Side-chain choices in a minibinder against an Arhodomonas Tat signal sequence protein

The target is an Arhodomonas protein, or possibly one domain of it, annotated as a Tat (twin-arginine translocation) pathway signal sequence: MPLDRRTFLKGAASGAVLFTVGGVPAWLTPREARAEGADLRTLTPAQARALAAYGEVLLPGADEAGLAHYLDAQLSVDPADSLLMIRYLDVPAPWDGFYTGVAHGLDALAQRRHDCPFAELSADAAHDLAGVIAGGEVAEWAGPPAGFAHFVLRADAVDLVYGRPEGFDALDVPYMAHIDPEAMA

The starting design is a 69-residue minibinder: MTLLEELAEKFEKILEENPDEDFLTILKRLFEVLKELKGKMTPEERDRAAIIFEYFVIKDIARRRAEGQ

This is the structural model for those sequences.
Amino acid sequence: MPLDRRTFLKGAASGAVLFTVGGVPAWLTPREARAEGADLRTLTPAQARALAAYGEVLLPGADEAGLAHYLDAQLSVDPADSLLMIRYLDVPAPWDGFYTGVAHGLDALAQRRHDCPFAELSADAAHDLAGVIAGGEVAEWAGPPAGFAHFVLRADAVDLVYGRPEGFDALDVPYMAHIDPEAMA
Amino acid sequence: MTLLEELAEKFEKILEENPDEDFLTILKRLFEVLKELKGKMTPEERDRAAIIFEYFVIKDIARRRAEGQ
């Protein structure tokens, strides 16, 4: 069996992993786990909602793709096997505190500025707060360094949505058809 | 050549020419290209560029996993 195909399937963020639905084991993709309301192991429901809403602002489609369940599952595997972007950024494991800290920061900021959880913000308000977080200079931010949190969550969302075997084709960038080596020669 | 095409071409070249560099060094190289070009881009181009950047980062991670890194 070709190593590249086998390794690719094991490394795909959107691949099936073990969840439980009402305590019953099931092999589900993150999208399926979200749709079926699979059990969370590390994230509380409120934390999952905050992270999913944030990911959706950063990359439309991330929530429906199952970002919260993806993050939760990847926090439960051996760090050496984790697909999370933070693994590659010189941050010592464990990483659950990073993600729960981002969720806390999102909700605290949303509560202070809009008197509601982040997931209940209007689209415009969520977009505005995400932009402020991306800038990295948020005085009342209570989470991990804001710009770093922005980069990591966006990268995880992109991996989940576009890290599939279809890869580049799903990204829908017109110029990508022009970077074929034969077409560029 | 559009700015997004130039960005993707430079990203692809970085990955092709530096197969043995560690991940953080590759990430820095990709980021410097993004910084160079984003100042010339419209807001719509910058949004698309960010997605392209993250995609190439993930592509490099997938390659490293395939090679046992």
């Amino acid at each position: 069996m070709p190593l590249d195909r086998r390794t690719f399937l094991k490394g795909a963020a959107s691949g099936a992993v073990l969840f439980t639905v009402g305590g019953v084991p099931a092999w589900l993709t993150p999208r399926e786990a979200r749709a079926e309301g699979a059990d969370l192991r590390t994230l509380t429901p409120a934390q999952a909602r905050a992270l999913a809403a944030y990911g959706e602002v950063l990359l439309p489609g991330a929530d429906e793709a199952g970002l919260a369940h993806y993050l939760d599952a990847q926090l439960s595997v051996d760090p050496a096997d984790s697909l999370l972007m933070i693994r590659y950024l010189d941050v010592p494991a464990p990483w659950d505190g990073f993600y729960t800290g981002v969720a806390h920061g999102l909700d605290a900021l949303a509560q202070r500025r809009h008197d509601c959880p982040f997931a209940e913000l209007s689209a415009d308000a969520a977009h505005d707060l995400a932009g402020v977080i991306a800038g990295g200079e948020v005085a009342e931010w209570a989470g991990p360094p804001a710009g770093f949190a922005h980069f990591v969550l966006r990268a995880d969302a992109v991996d989940l949505v576009y890290g599939r075997p279809e890869g580049f084709d799903a990204l829908d960038v017109p110029y990508m058809a022009h970077i074929d080596p034969e077409a560029m020669a | 050549m559009t700015l997004l095409e130039e960005l993707a071409e430079k990203f692809e070249k970085i990955l092709e020419e530096n197969p043995d560099e560690d991940f953080l060094t590759i990430l820095k190289r990709l980021f410097e290209v993004l910084k160079e070009l984003k100042g010339k881009m419209t807001p719509e181009e910058r949004d698309r560029a960010a997605i392209i950047f993250e995609y190439f980062v993930i592509k490099d991670i997938a390659r490293r996993r395939a090679e046992g890194q």

The site is largely helical, with adjoining loops. The target offers nonpolar surface at Met85, Tyr88, Phe151, Ala155, Val158 and Phe168, interrupted by charged Arg154 and Asp159. The binder lays its third helix along this surface, supported by its second. All structures and binding effects described here come from computation and are not experimental findings. Each candidate makes one or more substitutions in the current lead, the best binder so far, and is compared with it.

We begin with arginine 48 to valine. In the binder's third helix, Arg48 hydrogen bonds to the backbone of target Leu171. Predicted binding under this substitution is impaired. The variant cannot be placed reliably, but valine's side chain has no way to donate that bond, which may account for the loss.

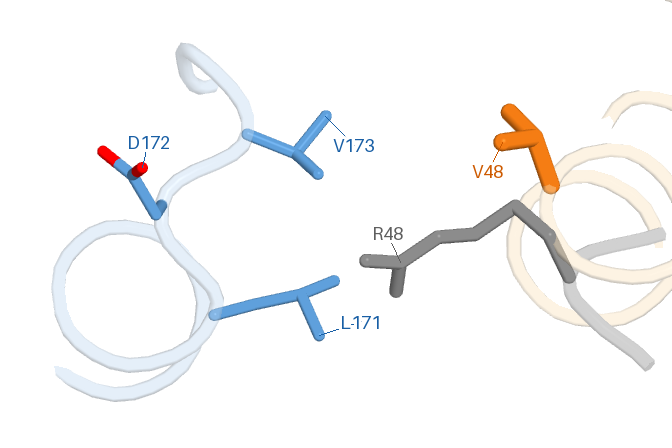
Arginine 48 to valine near target Leu171, Asp172 and Val173, with the old side chain gray, the new one orange and target residues blue. These views use one predicted model apiece and draw its polar contacts as dashes; the discussion ignores those that don't recur across predictions.

The next candidate combines alanine 50 to aspartate, glutamate 54 to alanine and isoleucine 58 to valine, all in the third helix. Ala50 only grazes target Arg154. Glu54 forms a salt bridge with that arginine and lies against target Phe151, Ala155 and Val158, while Ile58 meets target Val158 and Asp159. The variant gains greatly in predicted affinity and becomes the current lead, carrying all three substitutions forward.

The binder shifts. Its Asp50 rests on target His150 and Arg154, Ala54 sits against target Arg154, Ala155 and Val158, and Val58 adds contacts with target Ala155 and Phe168. Binder Asp47 takes over the salt bridge. Smaller side chains plausibly let the helix seat better, although no single substitution can be credited.

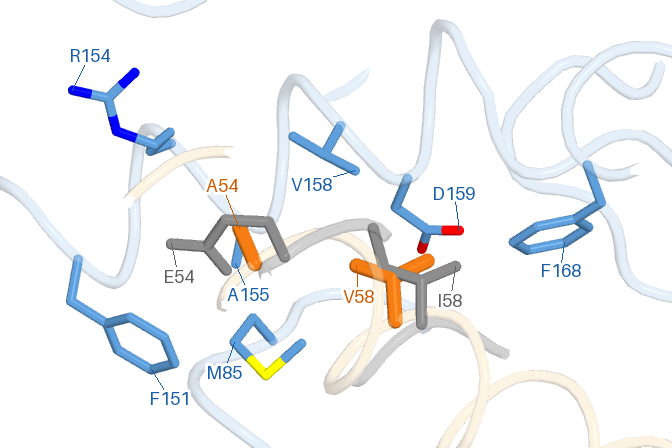
Isoleucine 58 to valine and glutamate 54 to alanine beside target Arg154, Ala155, Val158 and Asp159.

Now consider isoleucine 61 to methionine. Further along the same helix, Ile61 nestles against target Met85 and Tyr88. The substitution is predicted to be highly detrimental to binding, and no dependable complex emerges. Both residues are nonpolar, so this patch may prefer a compact, branched shape to a long, flexible one.

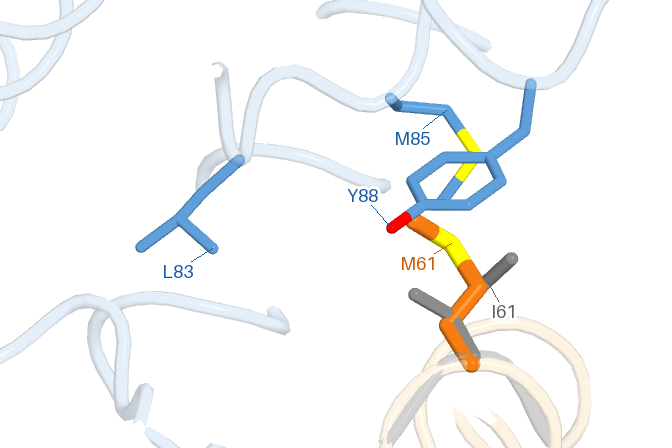
Isoleucine 61 to methionine, overlaid on the earlier pose, with target Leu83, Met85 and Tyr88.

One turn further on comes arginine 65 to tyrosine. Arg65 touches target Leu83, hydrogen bonds to its backbone and forms a salt bridge with target Asp159. Modelled binding by this variant trails that of the current lead. In a shifted pose, the tyrosine contacts target Arg5, Arg6 and Leu9 and hydrogen bonds to target Tyr88. These contacts apparently do not repay the loss of arginine's charge pairing and backbone bond.

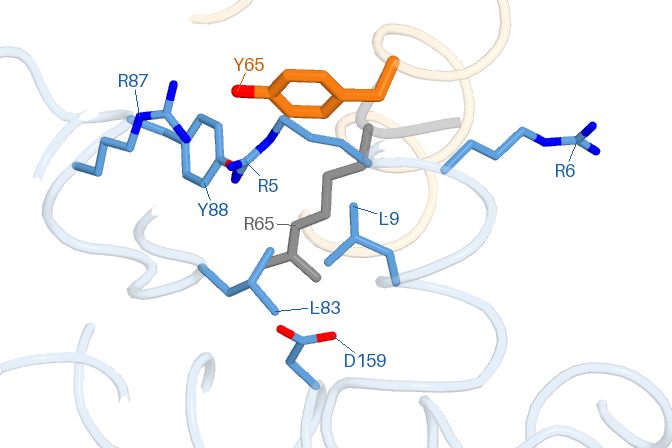
Arginine 65 to tyrosine among target Arg5, Arg6, Leu9, Leu83, Tyr88 and Asp159.

Another candidate joins glutamate 5 to isoleucine, arginine 63 to methionine and arginine 65 to methionine. Glu5, in the binder's first helix, hydrogen bonds to target His178; Arg63 has no lasting partner; Arg65 holds target Leu83 and Asp159. Swap these in and the design is expected to be a much weaker binder. Its placement is uncertain. Lost polar interactions are a reasonable explanation, but the individual effects cannot be separated.

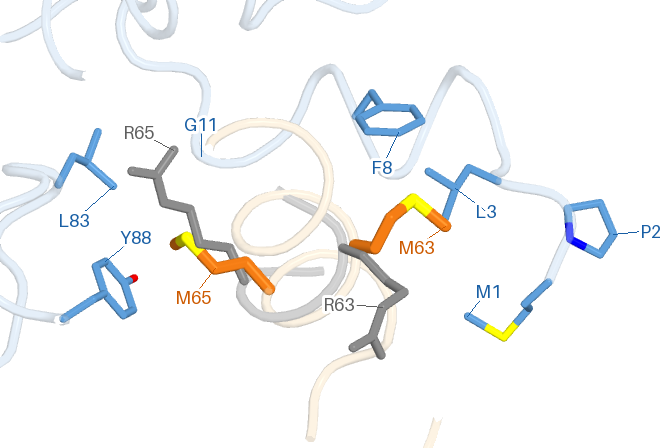
Arginines 63 and 65 to methionine, overlaid on the earlier pose, near target Phe8, Leu83 and Tyr88.

Take next alanine 54 to tyrosine, valine 58 to isoleucine and arginine 65 to leucine. Ala54 and Val58 both face target Ala155 and Val158, while Arg65 engages target Leu83 and Asp159. Computed binding under these substitutions is severely impaired, with no trustworthy pose. Added bulk could crowd the closely apposed helices, though the missing arginine may also contribute.

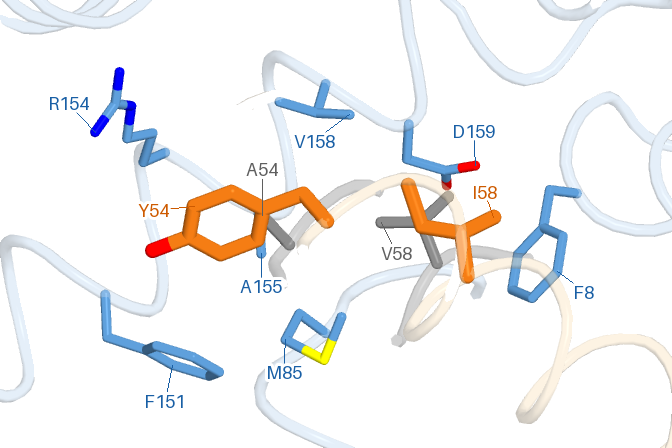
Valine 58 to isoleucine and alanine 54 to tyrosine with target Phe151, Arg154, Ala155 and Val158.

Aspartate 50 to arginine alters the residue lying on target His150 and Arg154. This variant loses a great deal of predicted affinity. Its contacts cannot be assigned, but a long, positive side chain beside target Arg154 would likely bring repulsion and crowding.

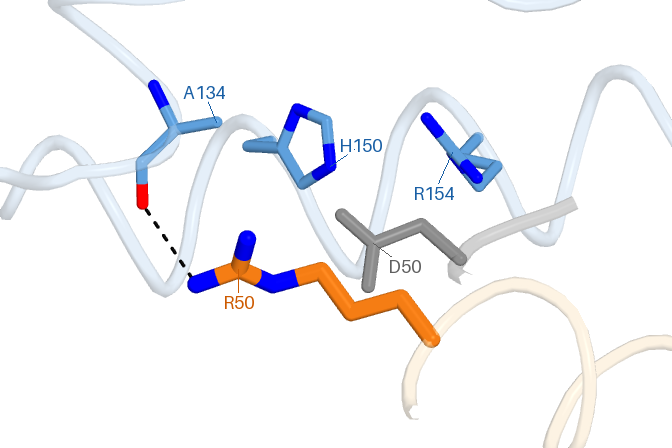
Aspartate 50 to arginine near target Ala134, His150 and Arg154.

The following candidate has glutamate 5 to glutamine, phenylalanine 23 to leucine and glutamate 67 to aspartate. Glu5 bonds to target His178, Phe23 in the second helix leans on target Tyr88, and Glu67 has no regular target contact. Together they are predicted to be detrimental to binding. As the pose moves, Gln5 lets go of target His178, Leu23 still reaches target Tyr88, and Asp67 stays free. Binder Val57 also leaves target Met85. The lost contacts may outweigh gains elsewhere, but the responsible substitution is unknown.

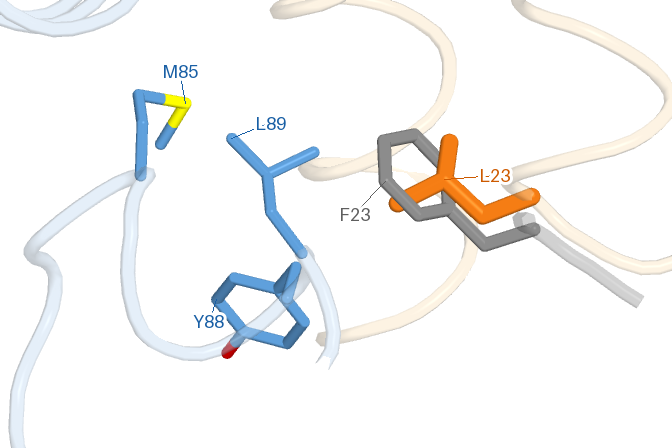
Phenylalanine 23 to leucine beside target Met85, Tyr88 and Leu89.

Glutamate 67 to serine changes only that unengaged position near the binder's C terminus. Predicted binding resembles that of the current lead, which is retained. The pose shifts, yet serine finds no steady partner either, suggesting that this side chain contributes little.

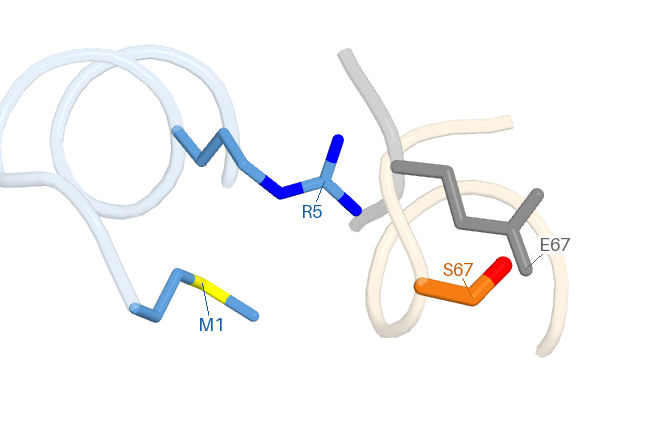
Glutamate 67 to serine with target Met1 and Arg5.

Aspartate 47 to glutamate lengthens the third-helix residue that pairs with target Arg154. Make this swap and the modelled result is a weaker binder. Glu47 merely brushes target His127 and Arg154, and the repositioned binder loses contacts that include Asp50 with target His150. The charge is unchanged, so the salt bridge seems to depend on side-chain length.

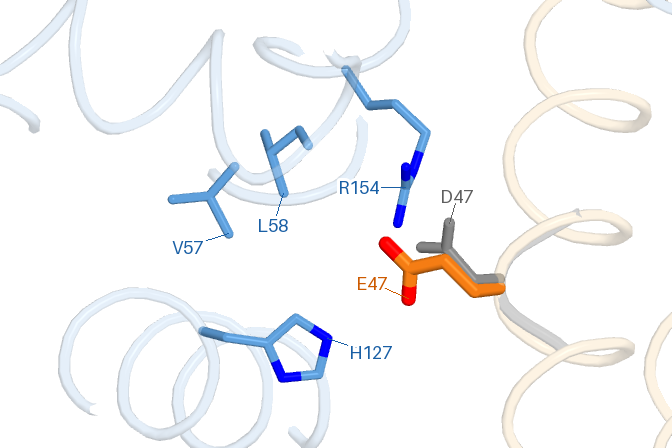
Aspartate 47 to glutamate near target His127 and Arg154, with the old binder overlaid on the new pose.

Next is isoleucine 52 to tyrosine, at a third-helix position that only skims target Met176. Predicted binding is improved, and this candidate becomes the current lead. Tyr52 has no consistent target contact here, although the pose adjusts and binder Tyr55 reaches target Tyr162. The contacts do not clearly explain the gain.

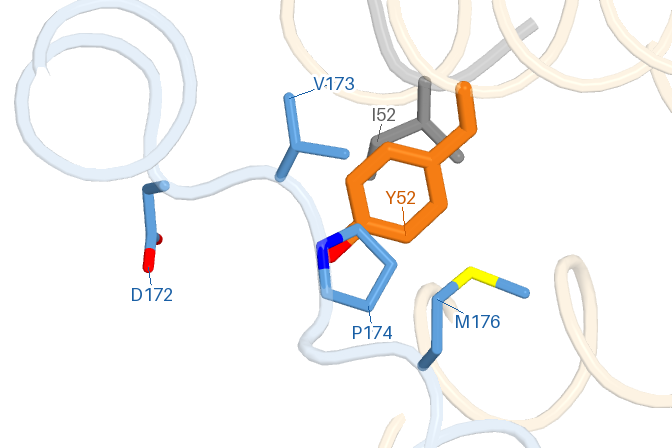
Isoleucine 52 to tyrosine beside target Asp172, Val173, Pro174 and Met176.

On this background come phenylalanine 23 to tyrosine, tyrosine 52 to histidine and alanine 62 to leucine. Phe23 touches target Tyr88, whereas the other two lack stable partners. The variant loses affinity sharply in the prediction. Without a reliable bound arrangement, neither the cause nor the position responsible can be identified.

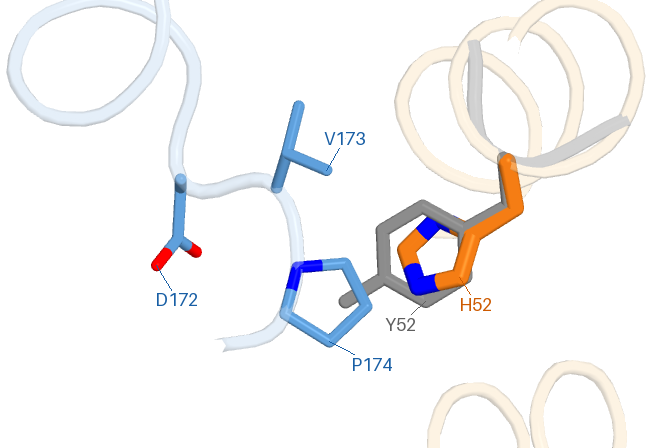
Tyrosine 52 to histidine, overlaid on the earlier pose, with target Asp172, Val173 and Pro174.

Arginine 65 to leucine now appears alone. In the current lead, Arg65 hydrogen bonds to target Tyr88 and the Leu83 backbone, and pairs with target Asp159. The substitution is predicted to be detrimental to binding. The pose shifts, and leucine scarcely reaches target Tyr88. As with tyrosine here, the likely cost is the loss of a long, positively charged hydrogen bond donor.

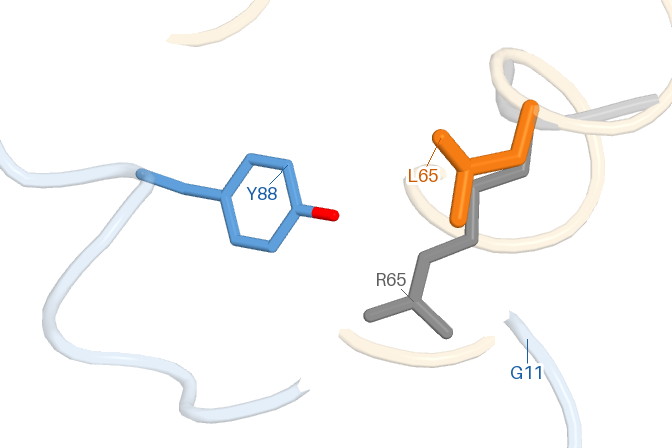
Arginine 65 to leucine near target Gly11 and Tyr88, with the old binder overlaid on the new pose.

Alanine 62 to histidine enlarges a third-helix residue that makes no sustained contact with the target. Computed binding surpasses that of the current lead, and the histidine is carried forward. With a shift in pose, His62 lies against target Asp159, Gly163 and Phe168, hydrogen bonding to Asp159 and the Gly163 backbone. Its ring probably fills space that alanine leaves empty while satisfying nearby polar groups.

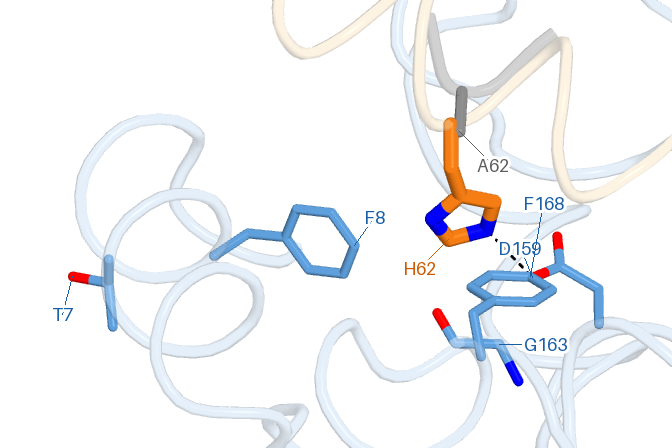
Alanine 62 to histidine among target Asp159, Gly163 and Phe168.

Valine 57 to phenylalanine changes a third-helix residue that touches target Met85 and Phe151. With this swap, the design is expected to end up a weaker binder. Phe57 keeps target Phe151 but trades Met85 for Ala155. Meanwhile, binder Ala54 loses target Ala155, and binder His62 loses its bond to target Gly163. The larger ring appears to fit at its neighbors' expense.

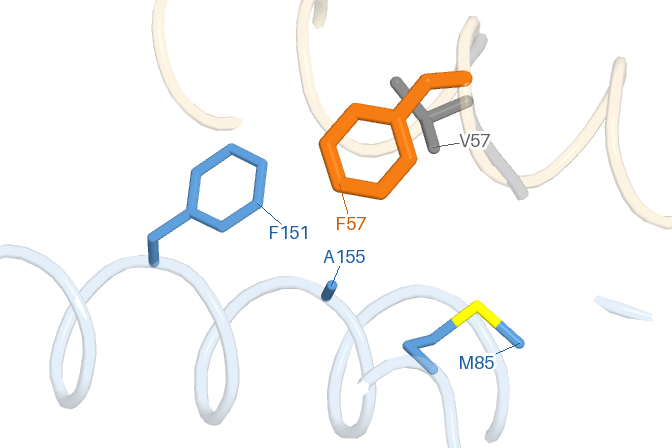
Valine 57 to phenylalanine with target Met85, Phe151 and Ala155.

The best design overall therefore carries alanine 50 to aspartate, isoleucine 52 to tyrosine, glutamate 54 to alanine, isoleucine 58 to valine and alanine 62 to histidine. Its interface is modelled with confidence, and it is predicted to bind far better than the start.

Its sequence is: MTLLEELAEKFEKILEENPDEDFLTILKRLFEVLKELKGKMTPEERDRADIYFAYFVVKDIHRRRAEGQ

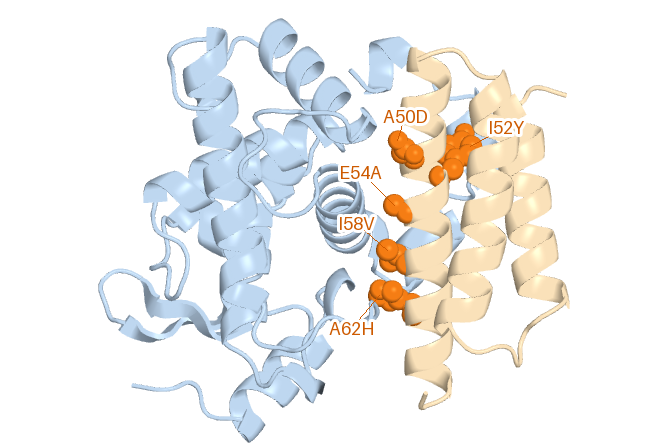
The whole final complex, with the target pale blue, the binder pale orange and side chains that differ from the start as orange spheres.

For this target, the predictions favor an interface carried mainly by one binder helix, with small nonpolar residues at its center. Ala54 and Val58, which arrive together with Asp50, fit against target Ala155 and Val158. Beside them, branched Val57 and Ile61 cover the patch formed by target Met85, Tyr88 and Phe151. Tyrosine is favored at binder position 52, and in the final complex it touches target Val173 and Met176. Binder Tyr55, never varied, bonds to the backbone of target Phe168 and Leu171.

Around this center, the predictions favor polar side chains of the proper reach: aspartates at binder positions 47 and 50 beside target Arg154, histidine at 62 for target Asp159 and Gly163, and arginines at 48 and 65 to bond to the target backbone. Binder position 67 tolerates serine. The predictions argue against valine at 48, a longer acid at 47, arginine at 50, methionine at 61, uncharged replacements at 65, and a bulky ring at 57 or possibly 54.